# Designing a minibinder for an NADPH-dependent FMN reductase-like protein

The target is an NADPH-dependent FMN reductase-like domain-containing protein from Gammaproteobacteria.

Target sequence: MKKVVGIVGNFNQPSRTYQLAEEIVNKTAHSSGLNAQLYNLSALGPSFPNAQSLKDLDDQAQAIIEDIINAEILVISVPTWNASYPGMFKHLFDLISPEAMQAKPMILAATGGSERHALMLEYQVRPLFNYFKACPVTTSIYATSTDWNENRLSSELNLRIDQAVSEIRCA

Starting binder: QKRSKKEEYELFKKLVEKARKELSARRKKEGKPPVDLDDDEDFYEVARRVAAEMLANGVSLEDFYEYRFYYRNGGYPFQQ

Predicted structure:
């Protein structure tokens, strides 16, 4: 089954990072005619935090990794922790062979406390997926608390999401 | 005092949710956005409030820091 898969680099709810990913995944899936699937790191279950290889992962975690590998489009959403993406997000991608992500269309997103760290997407997240030879769209999405009005995303944030989604190209 | 570490971690999580809700309600009265635990400053403000209450309940500062790490990183302080 062909999917848009979102991966959120956190463990706990409620989360603006998760909400951002949900909006991006839903718009991307709708625009592409694909099924939507969204996971945060808690979905990987108890085998994940201490795993040192793929064989340490239980079936629950391996199924999610297969979804990531087989995704038609991957959406990445990470909070900014200690001025970067979370270490446990990197841990997931250290368990995945770089070859598995080759040519994969992607949208990159992050949340942070201020605009000061917006470049973490370009200096930290994008280079990781460029190493995997993935295809993230040019428009990345960085959001702060000012991009939420109660439970709704700002019009500016929504327009940026629409721009990123429009950059996904089906062959 | 006589709590297991598992029970203390459950208390930690309960206090995090309590503090998150209370701080968010205060911020709403001031026209500010609610607490987001994915934001570093928000997380550590909540954690400081939880630390005070955990210490008052006889939990060591060392154990509190372990629970704070486990919470953010998806670990369990006791066997998986």
């Amino acid at each position: 089954m062909k999917k848009v898969v979102g991966i959120v680099g956190n463990f706990n709810q409620p989360s603006r990072t998760y909400q951002l990913a949900e909006e991006i995944v839903n718009k991307t899936a709708h625009s592409s005619g694909l099924n939507a699937q969204l996971y945060n790191l808690s979905a990987l279950g108890p085998s994940f935090p201490n795993a040192q290889s793929l064989k340490d992962l239980d079936d629950q975690a391996q199924a999610i990794i297969e979804d990531i590998i087989n995704a038609e489009i991957l959406v990445i959403s990470v909070p900014t922790w200690n001025a970067s993406y979370p270490g446990m997000f990197k841990h997931l991608f250290d368990l995945i062979s770089p070859e598995a992500m080759q040519a994969k269309p992607m949208i990159l997103a992050a949340t942070g406390g201020s605009e000061r760290h917006a470049l973490m997407l370009e200096y930290q997240v994008r280079p990781l997926f460029n190493y995997f030879k993935a295809c993230p769209v040019t428009t990345s999405i960085y959001a702060t608390s000012t991009d939420w009005n109660e439970n709704r995303l700002s019009s500016e944030l929504n327009l940026r999401i629409d721009q990123a989604v429009s950059e996904i190209r089906c062959a | 005092q006589k709590r297991s570490k598992k029970e203390e971690y459950e208390l930690f999580k309960k206090l995090v949710e309590k503090a998150r809700k209370e701080l968010s309600a205060r911020r709403k009265k001031e026209g500010k956005p609610p607490v987001d635990l994915d934001d570093d400053e928000d997380f550590y403000e909540v954690a400081r409030r939880v630390a005070a209450e955990m210490l008052a309940n006889g939990v060591s500062l060392e154990d509190f820091y372990e629970y704070r790490f486990y919470y953010r990183n998806g670990g369990y302080p006791f066997q998986q």

Every structure here is computed, and every effect on binding is a model's judgment of the interface rather than a measurement.

## Around the target's P14 and W81

What does R20K do in the binder's first helix, where the arginine rests against the target's P14? It is predicted to weaken binding. The lysine only grazes Q13 and P14, and the binder's D39 loses a hydrogen bond to the backbone of target G113. Arginine's longer reach and flat tip probably cover the proline better. The starting design remains the template, the best design so far and the base for the next mutant.

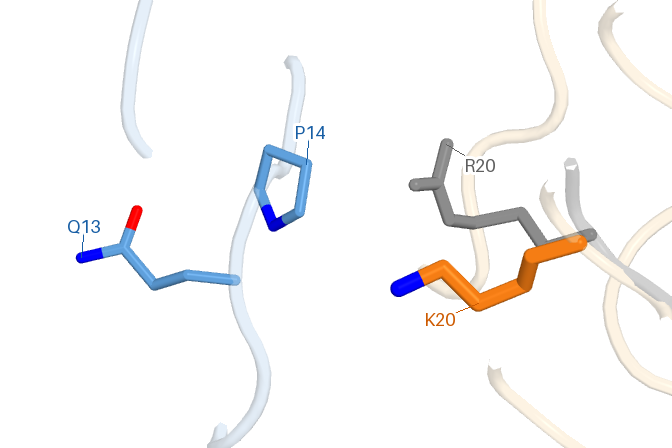
R20K beside Q13 and P14, with the old side chain gray, the new one orange and target residues blue. Here and below, any dashes link polar atoms that lie close in one sampled model; some don't hold up in repeat predictions, and the text doesn't count them.

How about R72F in the third helix, replacing an arginine that lies against the target's W81? The calculation disfavors it. The phenylalanine meets W81 and P86, and the binder's F43 and Y44 gain contacts, but its D38 and D39 lose hydrogen bonds to W81 and G113. The extra packing may come at the expense of that acidic loop's fit.

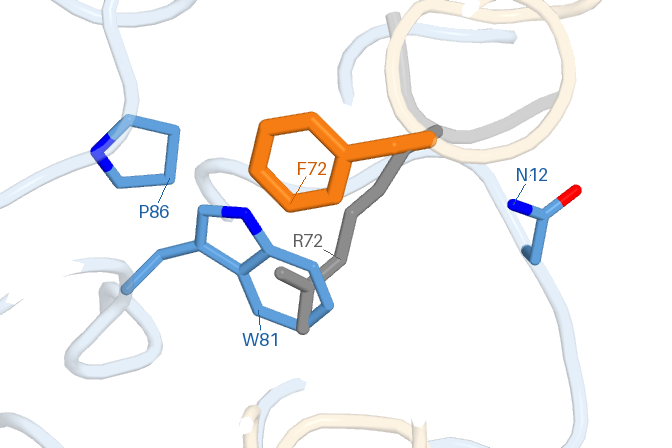
R72F with the target's N12, W81 and P86.

## Along the binder's third helix and central loop

What happens with G74I, at a third-helix glycine that just brushes the target's F11 and P49? This mutant is more likely to bind, by the model, and becomes the template. The isoleucine sits against P49, plausibly adding enough nonpolar contact to outweigh the lost touch between binder N73 and target M88.

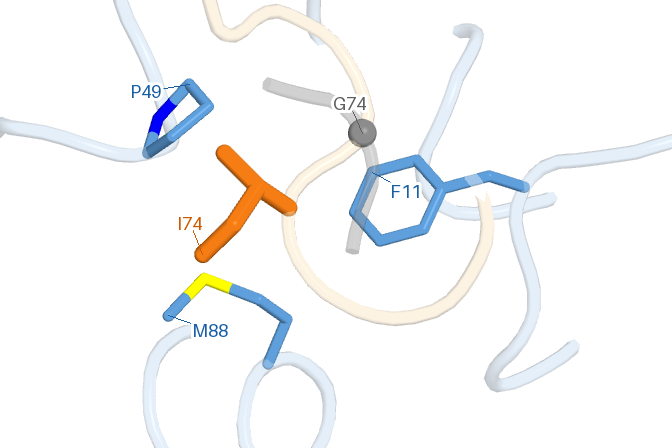
G74I with the target's F11, P49 and M88.

What if P33L and L37F enter the central loop together, where P33 skims the target's R16 and L37 has no consistent partner? The pair is predicted to strengthen binding, and both are carried forward. L33 lies against S145 and W148, while F37 covers Q13 and P14 and forms a backbone-to-backbone hydrogen bond with P14. Binder P34 and D40 lose hydrogen bonds, but the added hydrophobic coverage seems to compensate. Neither mutation can be credited alone.

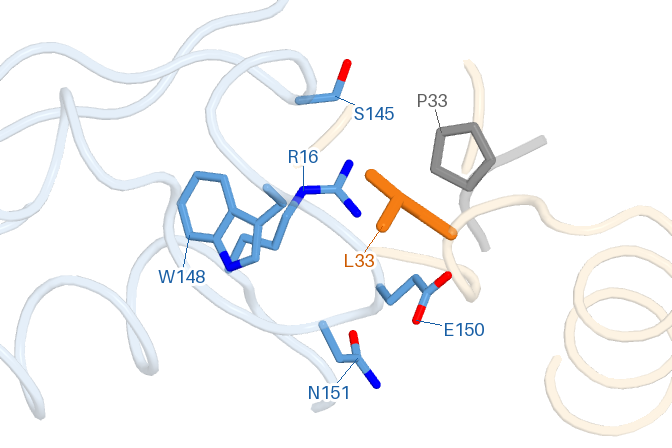
P33L with the target's R16, S145, W148, E150 and N151.

Does Y71F matter, when this third-helix tyrosine touches the target's N12 and hydrogen-bonds to it through the backbone? It is predicted to be helpful and joins the template. Phenylalanine keeps both interactions, so the hydroxyl looks dispensable. Binder F37 now reaches N12 and D38 settles against W81, hinting at a snugger fit nearby.

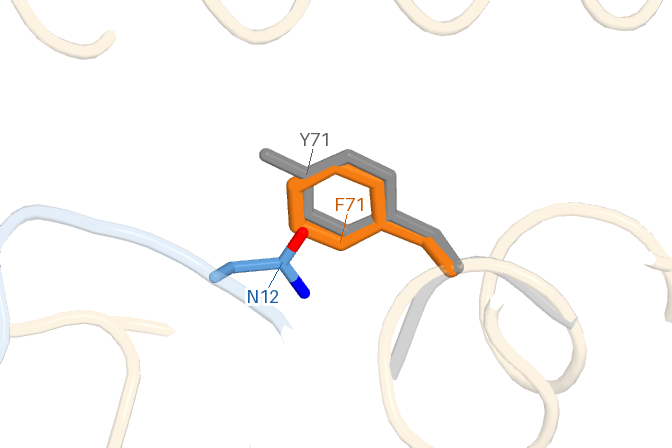
Y71F beside the target's N12.

## The central loop and the target's N10 to T17 stretch

What comes of P34M, at a loop proline in only glancing contact with the target's R16 and N151? It is predicted to destabilize the complex severely. The methionine moves onto P14 and bonds to R16 through its backbone, and binder D39 and D42 gain salt bridges to R16. However, R20 loses P14, and F37 loses N12 and Q13. The methionine may be crowding out better-placed neighbors.

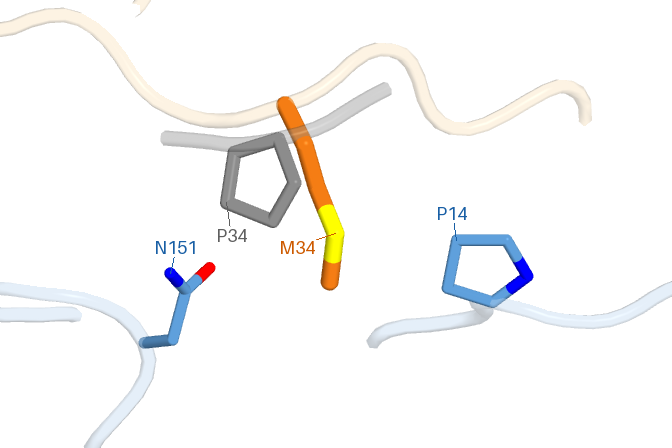
P34M with the target's P14 and N151.

And P34E, at the same lightly engaged proline? The mutation is predicted to be harmless but no real gain, so the template keeps P34. The glutamate leans on the target's N151 and makes a backbone hydrogen bond to it. Proline is evidently not essential, perhaps provided its replacement leaves the packing around P14 alone.

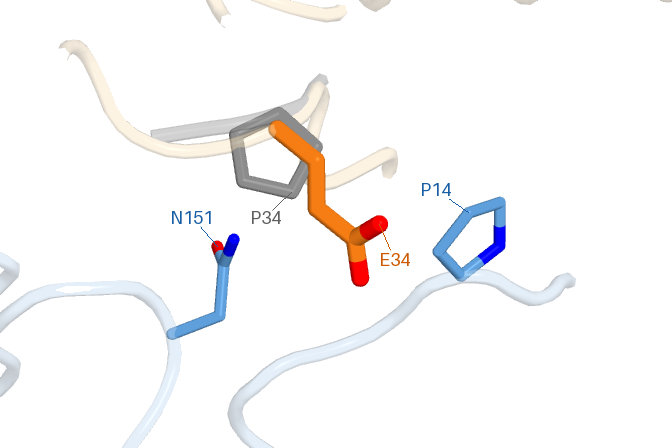
P34E with the target's P14 and N151.

What about D38P with Q79E? The binder's D38 hydrogen-bonds to the target's N10, S15 and T17, nestles against N10, P79 and W81, and bonds to W81 through its backbone. Q79, in the binder's tail, merely skirts target P46. The mutant is far less likely to bind, by the model, which cannot place it reliably. Proline lacks both a carboxylate and a backbone NH, making D38P the natural suspect, though this pair cannot separate the two mutations.

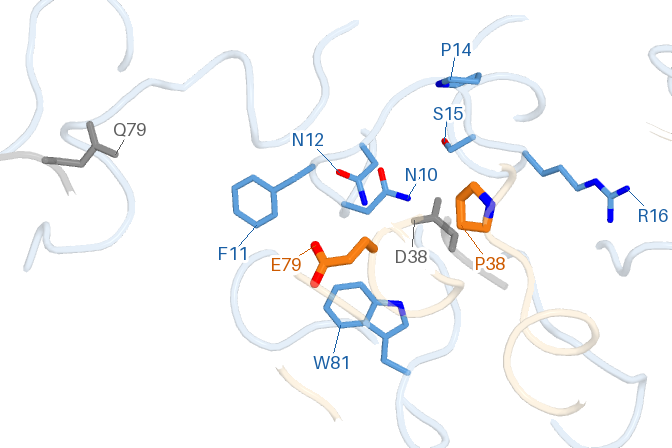
The D38P and Q79E mutant, with the target's N10, F11, N12, P14, S15, R16 and W81.

How does L33Q fare, replacing the leucine that lies across the target's S145, W148 and E150? The calculation disfavors it. Glutamine retains only E150, which suggests that a polar amide is a poorer partner than leucine for the tryptophan's ring.

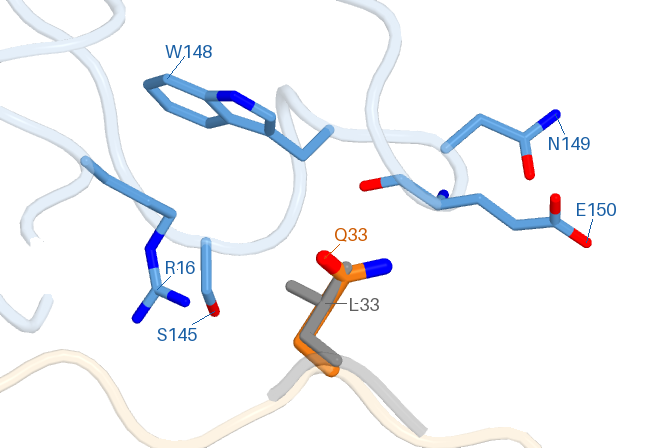
L33Q with the target's R16, S145, W148, N149 and E150.

## The binder's aromatic residues and loop aspartates

What follows from combining F71V and Y76A? F71 contacts the target's N12, while Y76, in the tail, spreads over S42, G45, P46 and P49 and hydrogen-bonds to the S42 backbone. Binding is predicted to weaken sharply. V71 hardly reaches N12, A76 shifts to F11, and binder F37 loses its hold on Q13 and P14. Removing both rings seems to let the binder slip, though their separate shares are unknown.

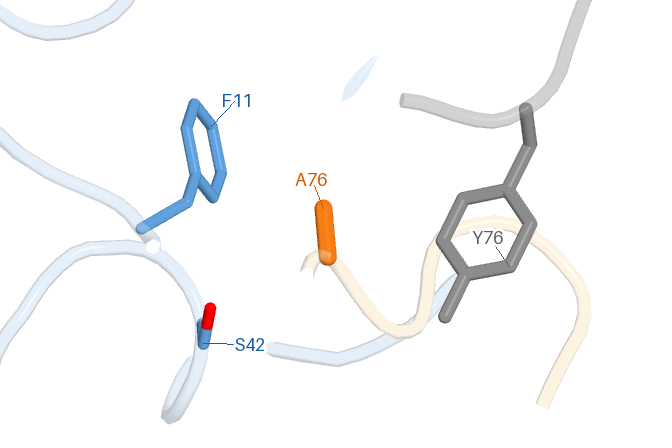
Y76A with the target's F11 and S42, the old binder overlaid on the new pose.

Can D38Q stand in for the aspartate that bonds to the target's N10, S15 and T17? It is predicted to be very harmful, and the model finds no dependable binding arrangement. Glutamine can hydrogen-bond, but it is longer and neutral. Such loops often cradle the phosphate of FMN, and this one may likewise prefer a compact negative group.

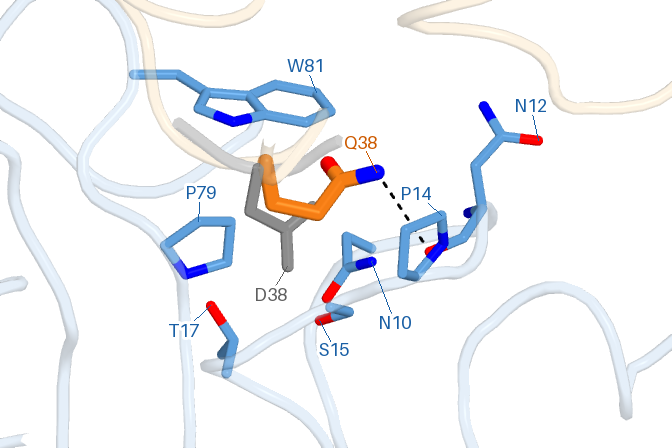
D38Q with the target's N10, S15, T17, P79 and W81.

What does D36E do to the loop aspartate that touches the target's S15 and holds R16 by a salt bridge and a hydrogen bond to its backbone? The calculation strongly disfavors it. Glutamate keeps both bonds but trades S15 for P14, and binder D38 loses its packing against W81. The extra carbon may nudge the loop out of position, although these modest changes do not fully explain so large an effect.

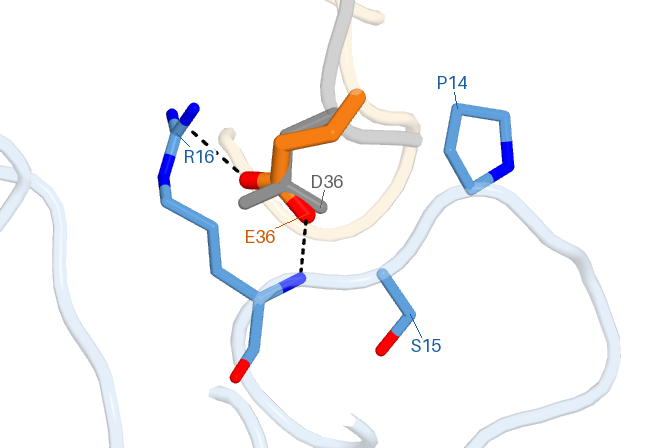
D36E with the target's P14, S15 and R16.

How do P34N and Y76G behave together, replacing the proline near the target's R16 and N151 and the tyrosine spanning S42 to P49? The mutant is less likely to bind, by the model. N34 makes backbone hydrogen bonds to R16 and N151, while G76 has no lasting contact. Losing the tyrosine's broad footprint is the likelier cause, but neither mutation is tested alone.

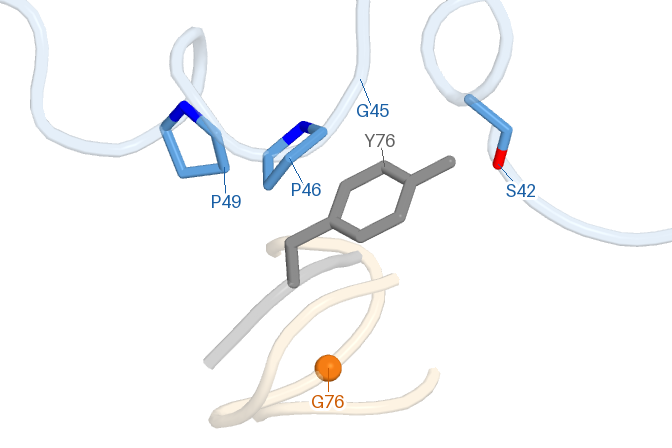
Y76G with the target's S42, G45, P46 and P49.

What is the effect of D38A, trimming the side chain that bonds to the target's N10, S15 and T17? It is predicted to destabilize the complex greatly. Alanine still touches P79 and keeps the backbone bond to W81, but the side-chain hydrogen bonds vanish, as does the bond from binder Y76 to target S42. Taken with D38Q, this suggests the site needs aspartate's charge and shape.

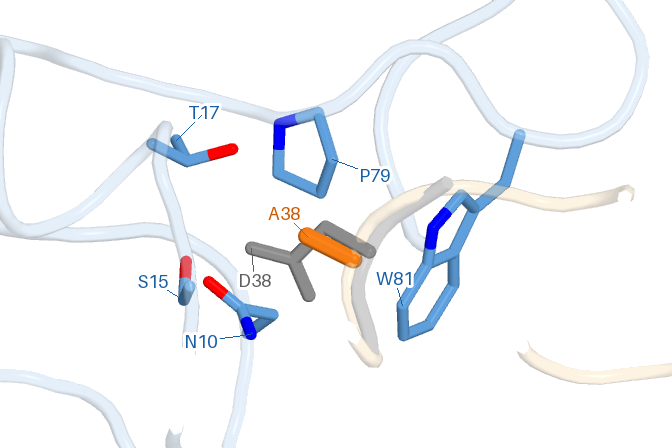
D38A with the target's N10, S15, T17, P79 and W81.

## The turn beside the target's F11

What happens when G75A adds a methyl group to the binder glycine that skims the target's F11? The mutation is predicted to be very harmful. Alanine presses against F11, while binder Y76 loses P49 and D38 loses its packing with W81. The turn may need glycine's small size or its backbone freedom.

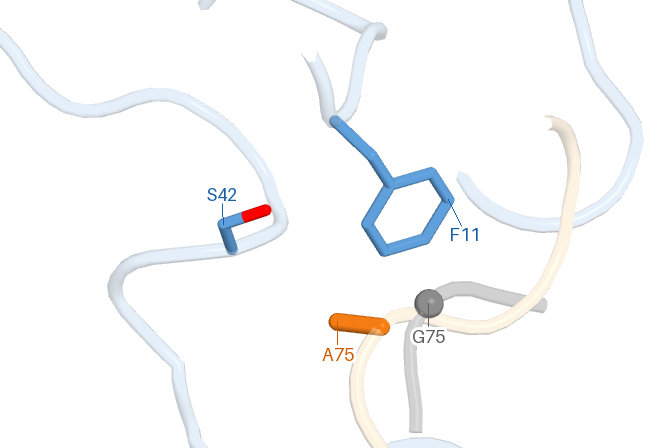
G75A with the target's F11 and S42.

And G75H, which offers F11 a ring in place of that glycine? It too is predicted to weaken binding greatly. Histidine contacts F11 and hydrogen-bonds to N12, but binder Y76 loses packing with S42, and D38 with W81. Small and large replacements both disturb the same residues, so a side chain here probably shifts how the binder sits.

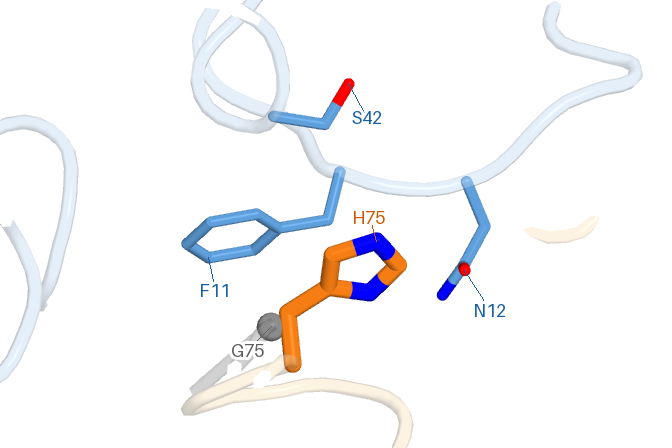
G75H with the target's F11, N12 and S42.

## What this target wants

The best design overall carries P33L, L37F, Y71F and G74I. The calculation favors it strongly over the start and models its interface with confidence.

Final binder: QKRSKKEEYELFKKLVEKARKELSARRKKEGKLPVDFDDDEDFYEVARRVAAEMLANGVSLEDFYEYRFYFRNIGYPFQQ

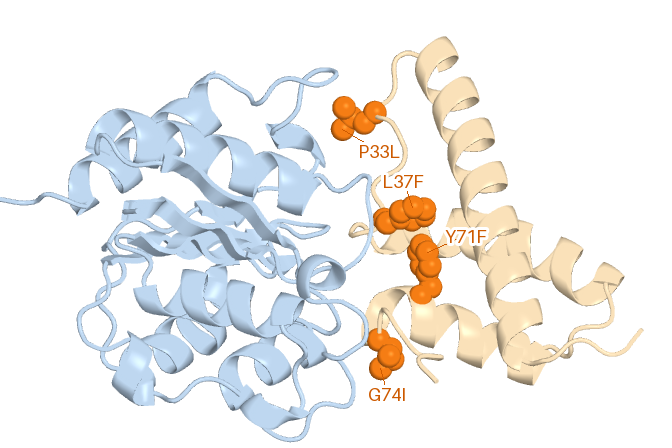
The final complex, with the target pale blue, the binder pale orange and the mutated side chains as orange spheres.

The predictions favor a pair of precisely placed aspartates on the binder: D38 bonding to the target's N10, S15 and T17, and D36 paired with R16. Around them, they favor hydrophobic side chains, with L33 on the target's W148, F37 along N12 to P14, F71 on N12 and I74 on P49. Y76 appears to hold the patch from S42 to P49, though it is only ever changed alongside another residue. Arginine is preferred over the tested alternatives at binder positions 20 and 72, against P14 and W81.

The calculations argue against lengthening D36, replacing D38, making position 33 polar, putting methionine at 34, shrinking both aromatics at 71 and 76, or adding a side chain at G75. A new contact is seldom favored when it loosens the ones already in place.